Biochemist: The starting design is an antibody Fv against a monooxygenase from the Mycobacterium ulcerans group, numbered sequentially along each chain.

Target: MSAREQHASTTVGIVLMKSEEADGTVAYFTAECPQVRIQDRHTFYLCETEGMIRIPLAEVEEFLGKPLTMSRFLVVMSSYYGRARVEDDAFVITSEMSQLEPASS

Starting design: VH: QVQLQQSGPRLVRPSQTLSLTCAISGDSITTFGVFWSWIRQSPSRGLEWLGRTFYFQTWLNDYAVSVKSRITVNPDTSRNQFTLQLNSVTPEDTALYYCARLSDLDYTEIFDYWGQGTLVTVSS VL: QSALTQPASVSGSPGQSITISCTGTSSDVKKLRSVSWYQQHPDKAPKVLLYDFSKRPSGVSSRFSGSKSGNTASLTISGLQAEDQADYHCSSELSGFTQVFGGGTKLTVL

A model of the two together, with the target as the first chain:
Amino acid sequence: MSAREQHASTTVGIVLMKSEEADGTVAYFTAECPQVRIQDRHTFYLCETEGMIRIPLAEVEEFLGKPLTMSRFLVVMSSYYGRARVEDDAFVITSEMSQLEPASS
Amino acid sequence: QVQLQQSGPRLVRPSQTLSLTCAISGDSITTFGVFWSWIRQSPSRGLEWLGRTFYFQTWLNDYAVSVKSRITVNPDTSRNQFTLQLNSVTPEDTALYYCARLSDLDYTEIFDYWGQGTLVTVSS
Amino acid sequence: QSALTQPASVSGSPGQSITISCTGTSSDVKKLRSVSWYQQHPDKAPKVLLYDFSKRPSGVSSRFSGSKSGNTASLTISGLQAEDQADYHCSSELSGFTQVFGGGTKLTVL
Repeated sequence: MSAREQHASTTVGIVLMKSEEADGTVAYFTAECPQVRIQDRHTFYLCETEGMIRIPLAEVEEFLGKPLTMSRFLVVMSSYYGRARVEDDAFVITSEMSQLEPASS
Repeated sequence: QVQLQQSGPRLVRPSQTLSLTCAISGDSITTFGVFWSWIRQSPSRGLEWLGRTFYFQTWLNDYAVSVKSRITVNPDTSRNQFTLQLNSVTPEDTALYYCARLSDLDYTEIFDYWGQGTLVTVSS
Repeated sequence: QSALTQPASVSGSPGQSITISCTGTSSDVKKLRSVSWYQQHPDKAPKVLLYDFSKRPSGVSSRFSGSKSGNTASLTISGLQAEDQADYHCSSELSGFTQVFGGGTKLTVL
């Protein structure tokens, strides 16, 4: 049964300018994050999914084959859609509609 | 050139909040690819990174695990400065506190500019 | 408790060379990432000497050199001078940490 294209408006995404760092990140997504949809737009990659993207730089380094700092990663990531945070050497993007549904509070 | 000027009280009582300010001149707090950081130094622990704030489309924070439950680093764009707040201090928080800019130099993050340091004593 | 270990002190005479080590010692550390070295004179803030193990910023003397071998980075100071008497700190990004410093090394010039 195919779902309609109106599933949640909770899409998150990133735009990676073509570079060896972007190739490493895409290789990480391909290997570890099959839910991330990747479009090659010639000069950049568009990577999207529902809910959350988590990019642990240490794991991207394994695919890149060289060190990757947060400063260098941010040069490559030209934009993102969602709410960003940094935790434990990872760049994390979550939907704006993240549900704190604590009816108990 | 870039200069970081620190200010704030030097004596804080236990259980209170330590609050320090770092004013930036010669650079913008929203400069791309730099991170506005707090570092402290004590004889027992040496240099200890505490946290940072930086601008990338919005303000983001990153805090050391050892203090993340007590720390806040706040930017003030209008005054081109950022603050450290460390709650519930104890005598173990007695240290020389620095603000510093972390920047990328040839694909390596370095602390290239530092404030003058503020010795904060936590004592009753 | 630091994930990076440095000797507490080293000493040398003017004109000699000395080496300060910085070793990743955390069980979670598999390889050092981009190690930098900072010099700190008394009552002064640290100043960067080397980055990415061995690169020198503009204005830093070629007497300061660096290397790595396995999980150990090294700072070497050649032609030791009295003004080299200072504290020396290594730093790195390690897994699970944004930035970490070694415990520091006090260099005494005899």

How does it sit?

Structural biologist: Every structure and binding outcome here is predicted, and none is measured. VH Phe32, Phe35, Phe54 and Phe56 gather around target Leu74, and Phe56 also makes a backbone hydrogen bond to target Tyr80. VH Leu60 rests on a strand at target Ala84. VH Glu109 hydrogen-bonds to target Ser71, and VL Arg33 forms a salt bridge with target Glu61.

Biochemist: Would VH T58F make the binder better?

Structural biologist: Probably not; it looks far worse. Thr58 in CDR-H2 only grazes target Tyr80, and the mutant cannot be placed reliably. The ring may crowd the loop, but the contacts don't establish that.

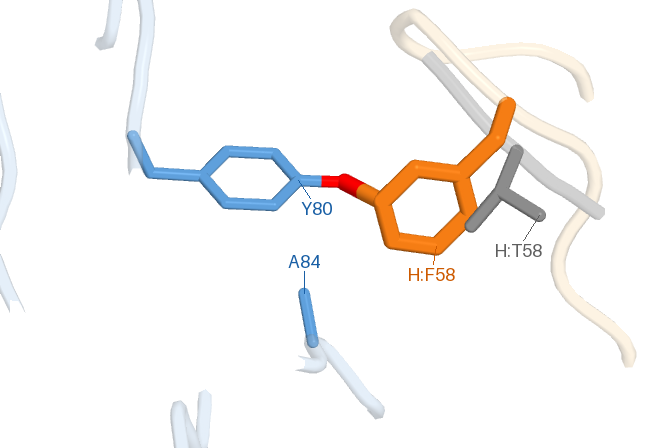
VH T58F near target Tyr80 and Ala84, with the old side chain gray, the new one orange and target residues blue. Here and below, any dashes link polar atoms that lie close in one sampled model; the discussion ignores those that don't recur across predictions.

Biochemist: Suppose I introduce VH E109W. What happens to binding?

Structural biologist: Predicted binding drops sharply. Glu109 in CDR-H3 lies against target Thr69 and hydrogen-bonds to both the side chain and backbone of target Ser71. Tryptophan cannot accept those bonds as a carboxylate does, which may be why no convincing pose emerges.

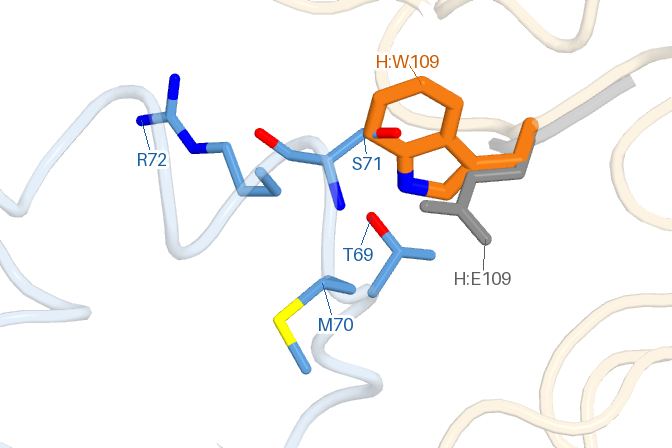
VH E109W laid onto the earlier pose, beside target Thr69, Ser71 and Arg72.

Biochemist: A colleague thinks VH E109Q binds more poorly than the incumbent. Is that true?

Structural biologist: Yes, far more poorly in the prediction, with no dependable pose. Glutamine keeps the size but loses the charge and turns one acceptor into a donor. Together, the two mutations suggest that target Ser71 favors the carboxylate itself.

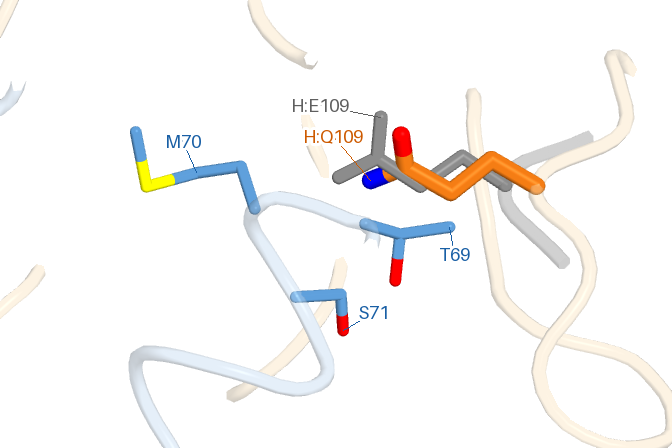
VH E109Q beside target Thr69, Met70 and Ser71.

Biochemist: Would VH F35V help?

Structural biologist: Probably not; it looks much worse. Phe35 in CDR-H1 covers target Met70, Ser71 and Leu74 along a helix. Valine is presumably too short to span them, though this design's placement is uncertain.

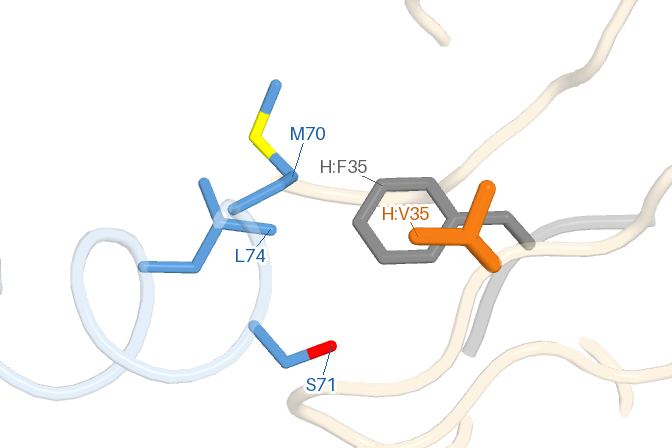
VH F35V with target Met70, Ser71 and Leu74.

Biochemist: What happens with VL F97T?

Structural biologist: Predicted binding increases, and this design replaces the start as the incumbent. Either residue at this CDR-L3 position only brushes target Asp89, so contacts don't explain the gain. A small polar group may suit that acidic neighborhood better than a ring.

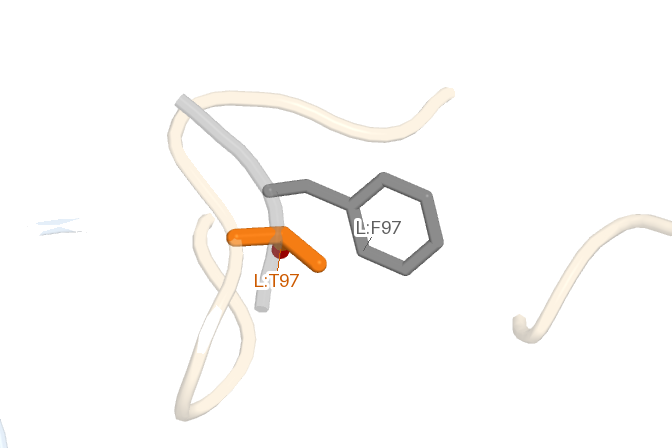
VL F97T, with no target residue close enough to draw.

Biochemist: Is my colleague right that VL T98L weakens binding?

Structural biologist: No, computed binding is comparable. Thr98 has no lasting target contact, whereas leucine reaches target Asp89, and VL Arg33 picks up target Ala58. Hydrocarbon against an acid probably offers little. The mutation is not kept.

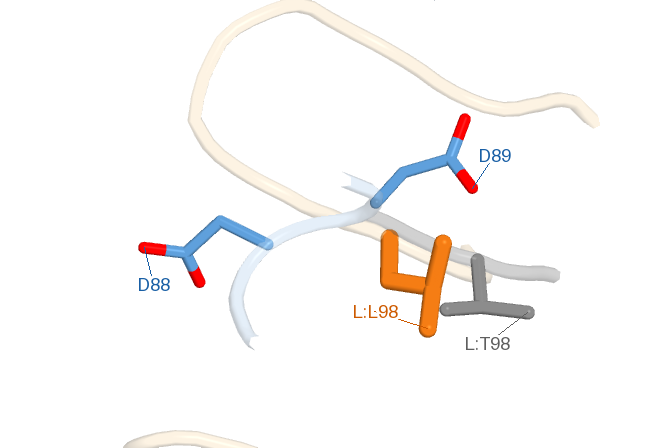
VL T98L near target Asp88 and Asp89.

Biochemist: Would VH L60E be an improvement?

Structural biologist: Probably not; it looks far worse. Leu60 in CDR-H2 makes a nonpolar contact with target Ala84, and the glutamate design finds no trustworthy pose. I infer that burying a charge there is costly.

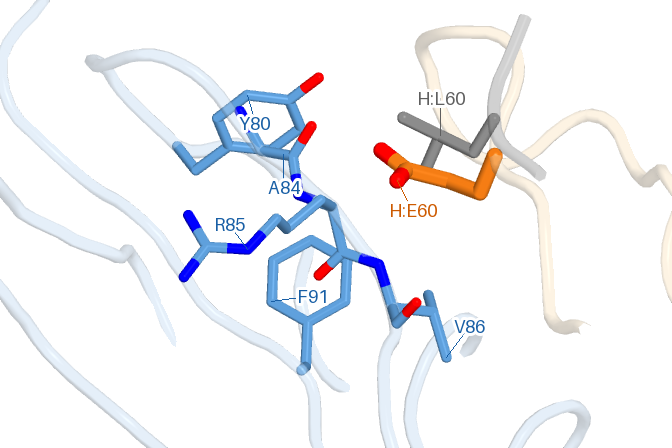
VH L60E laid onto the earlier pose, near target Ala84, Val86 and Phe91.

Biochemist: If I introduce VL G96P, how does binding respond?

Structural biologist: It is predicted to rise, so Pro96 joins Thr97 in the incumbent. Glycine only skims target Asp88. Proline nestles against target Leu57 and Ala58, and its backbone hydrogen-bonds to that of target Met70. Its ring plausibly stiffens CDR-L3 while adding nonpolar surface. VL Glu93 also no longer sits near the like charge of target Asp89, although some VH contact with target Val86 goes.

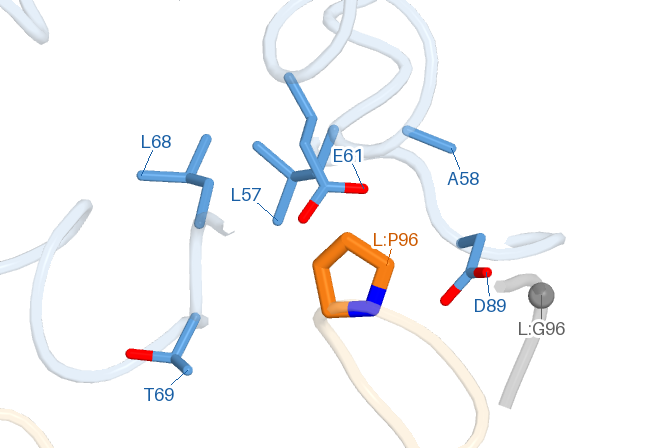
VL G96P, with the old binder laid onto the new pose, near target Leu57, Ala58 and Asp89.

Biochemist: Does VL P96W bind more poorly, as my colleague suspects?

Structural biologist: Yes, the prediction agrees, and proline stays. Tryptophan touches target Leu57, Met70, Phe73 and Ala90 and bonds to the backbone of target Ile55. But the Met70 backbone bond disappears, as does a hydrogen bond from VL Ser95 to target Asp89. Loop shape seems to matter more than added bulk.

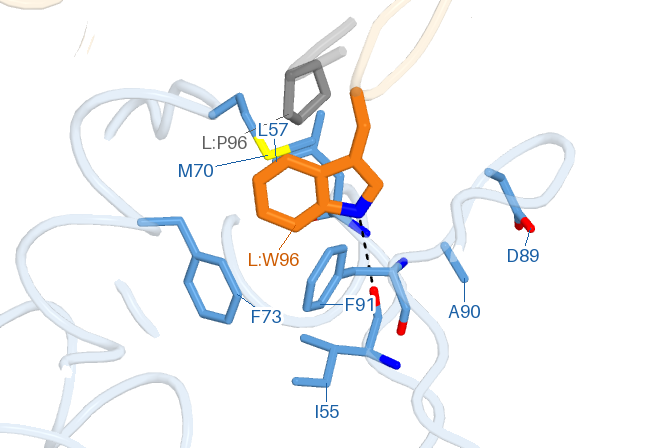
VL P96W among target Ile55, Leu57, Met70 and Phe73.

Biochemist: Would VH F35L make it better?

Structural biologist: Probably not; it looks much weaker. Leucine keeps target Ser71 but gives up Met70 and Leu74, and VL Pro96 loses its backbone bond to target Met70. Being hydrophobic apparently isn't enough without the ring's reach.

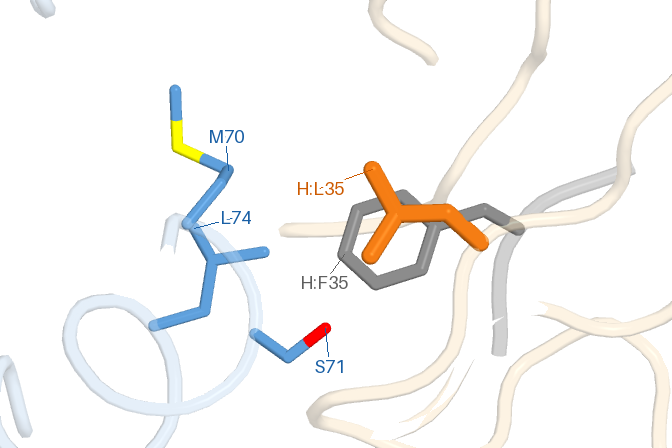
VH F35L beside target Met70, Ser71 and Leu74.

Biochemist: What does VH L60D do to binding?

Structural biologist: Expected binding falls steeply. In the incumbent, Leu60 lies against target Ala84, Arg85 and Phe91; with aspartate, the pose is unresolved. As with glutamate, the nearby arginine seems unable to compensate for an acid on a largely nonpolar patch.

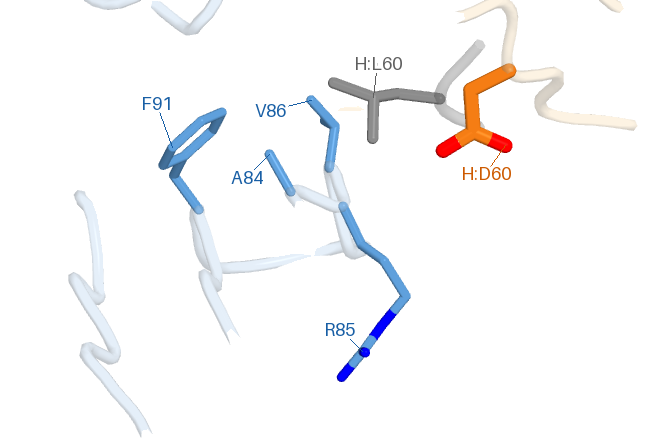
VH L60D with target Ala84, Arg85, Val86 and Phe91.

Biochemist: My colleague expects weaker binding from VH R52K. Do you?

Structural biologist: No, it is modelled as about equal, and the incumbent stands. Arg52 in CDR-H2 hardly meets target Met70, and lysine makes no consistent contact. Nearby changes may cancel out: VH Phe54, for example, trades target Met70 for Val86.

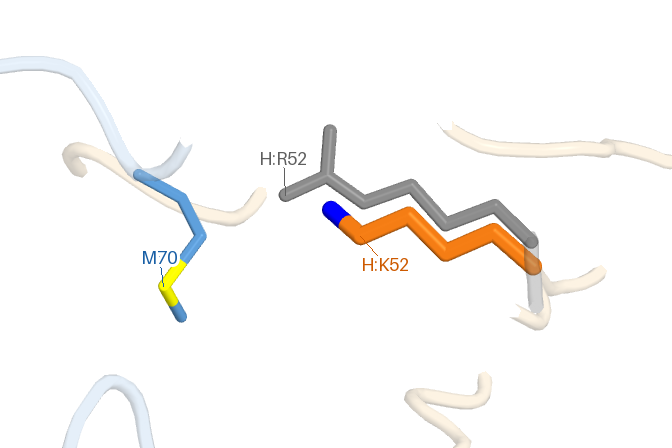
VH R52K near target Met70.

Biochemist: Would VH F35V help the present incumbent?

Structural biologist: Probably not; again it looks far worse. This time there is a pose to read: valine scarcely reaches target Ser71 and leaves Met70 and Leu74. VL Thr97 gains contact with target Met70, apparently a poor substitute for the ring.

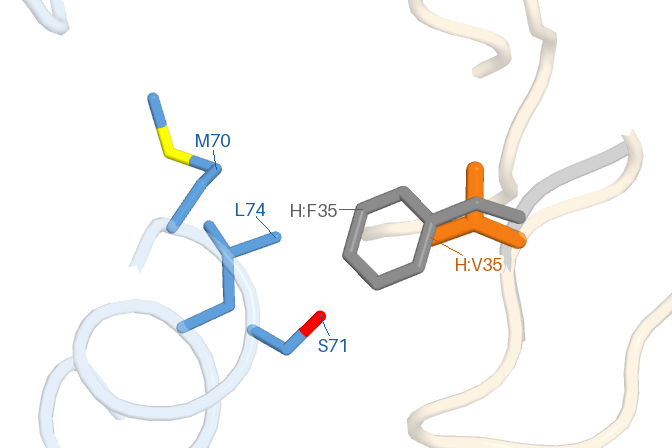
VH F35V beside target Met70, Ser71 and Leu74.

Biochemist: Say I introduce VL R33Y. What follows?

Structural biologist: A large decrease in predicted binding. Arg33 in CDR-L1 pairs with target Glu61 and hydrogen-bonds to the backbone of target Leu68. Tyrosine merely leans on target Glu61 and Pro67, and VH Gln57 loses its bond to the backbone of target Tyr80. The missing positive charge is a likely cause.

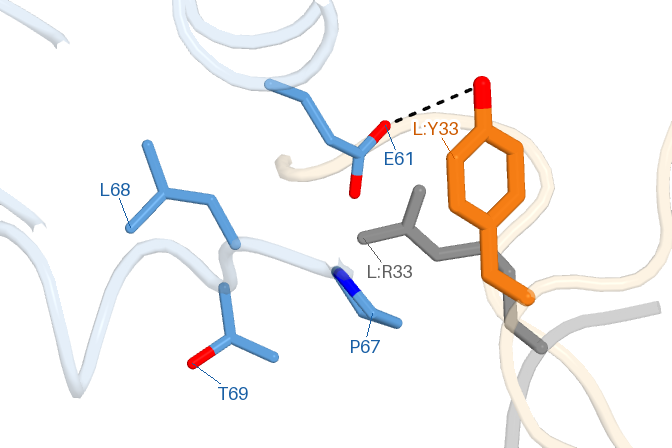
VL R33Y with target Glu61, Pro67 and Leu68.

Biochemist: Is VH L60Y a poorer binder, as my colleague believes?

Structural biologist: Yes, it is predicted to be much poorer. Tyrosine keeps leucine's partners and adds target Val86, but VH Phe56 and Gln57 both lose hydrogen bonds to target Tyr80. The larger side chain may push CDR-H2 off that strand.

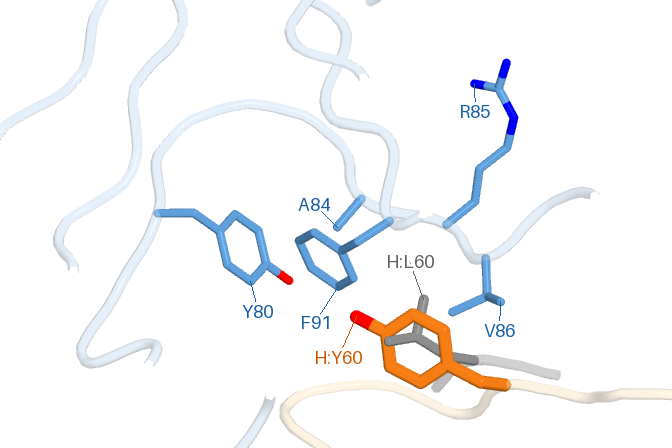
VH L60Y among target Tyr80, Ala84, Val86 and Phe91.

Biochemist: Would VH F32K improve things?

Structural biologist: Probably, yes, and this design becomes the incumbent. Phe32 in CDR-H1 rests on target Leu74 and Val75, whereas lysine hydrogen-bonds to the backbones of target Leu74 and Met77. Carbonyls near a helix end often welcome an ammonium group, which may explain the predicted gain. VL Pro96 and Thr97 also add contacts with target Asp89 and Met70 respectively, while VH Leu60 leaves target Phe91.

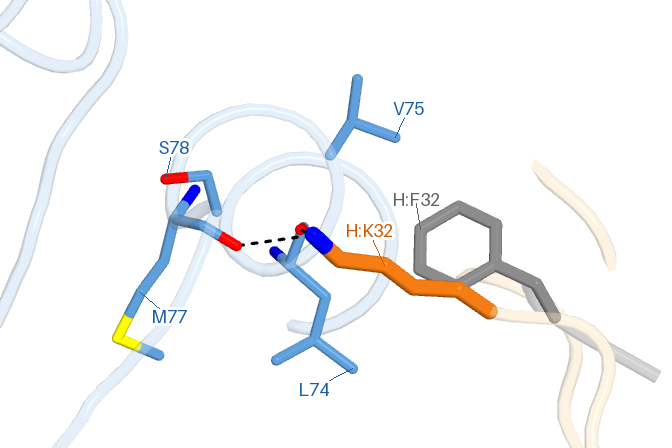
VH F32K beside target Leu74, Val75 and Met77.

Biochemist: And if I introduce VH L60Y with that lysine in place?

Structural biologist: Computed binding again falls a long way. Tyrosine retains target Ala84, Arg85 and Val86, reaches Phe91 and even hydrogen-bonds to Tyr80. Yet VH Phe56 once more loses its backbone bond to target Tyr80, which supports the idea of crowding.

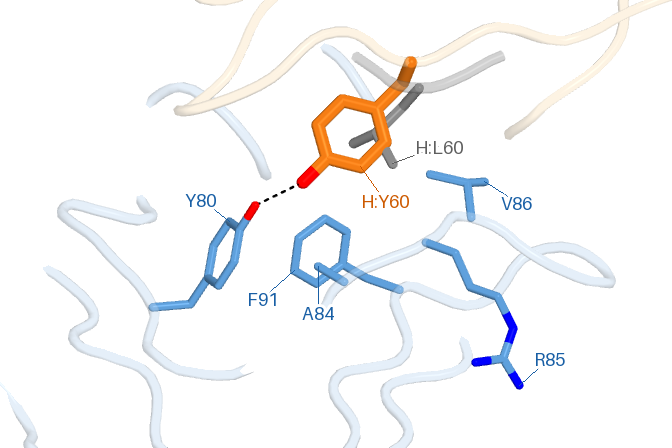
VH L60Y with target Tyr80, Arg85 and Phe91.

Biochemist: My colleague says VL R33E binds less well than the incumbent. Your opinion?

Structural biologist: Far less well, by prediction. The salt bridge with target Glu61 gives way to two neighboring negative charges, and VH Lys32 loses its bond to target Leu74. Alongside the tyrosine result, this points to a need for positive charge.

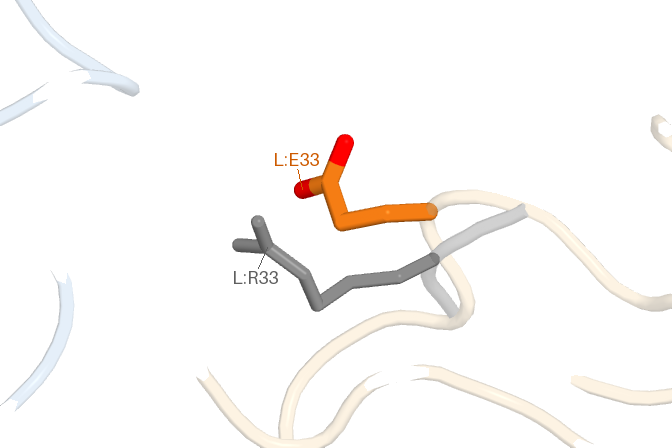
VL R33E, with the old binder laid onto the new pose and no target residue close enough to draw.

Biochemist: Which design is best overall?

Structural biologist: The one carrying VL F97T, VL G96P and VH F32K. It ranks far above the start in predicted binding, and its interface is modelled with confidence.

Final design: VH: QVQLQQSGPRLVRPSQTLSLTCAISGDSITTKGVFWSWIRQSPSRGLEWLGRTFYFQTWLNDYAVSVKSRITVNPDTSRNQFTLQLNSVTPEDTALYYCARLSDLDYTEIFDYWGQGTLVTVSS VL: QSALTQPASVSGSPGQSITISCTGTSSDVKKLRSVSWYQQHPDKAPKVLLYDFSKRPSGVSSRFSGSKSGNTASLTISGLQAEDQADYHCSSELSPTTQVFGGGTKLTVL

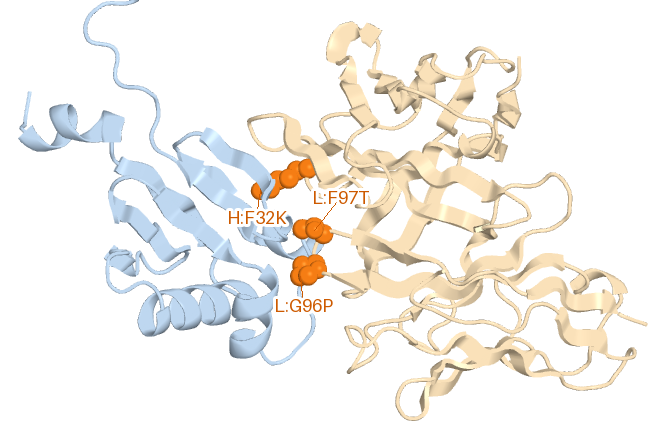
The whole final complex, target pale blue and binder pale orange, with side chains that differ from the start as orange spheres.

Biochemist: So what does this target want from a binder?

Structural biologist: The predictions favor an aromatic core of VH Phe35, Phe54 and Phe56 around target Leu74, though only Phe35 is probed by mutation. Beside it, they favor a medium-sized hydrophobe at VH 60, with CDR-H2 still bonded to target Tyr80. Charged groups surround that core: VH Glu109 for target Thr69 and Ser71, VL Arg33 for target Glu61, and VH Lys32 for the backbone of target Leu74 and Met77. In CDR-L3 they prefer compact residues, with VL Pro96 against target Leu57 and Ala58, and VL Thr97, which in the final model hydrogen-bonds to target Asp89.

They disfavor shrinking VH Phe35, removing the charge of VH Glu109 or VL Arg33, putting an acid at VH 60, and placing aromatic rings at VH 58, VH 60, VL 96 or VL 97. Extra packing looks like a poor trade when it costs a backbone hydrogen bond.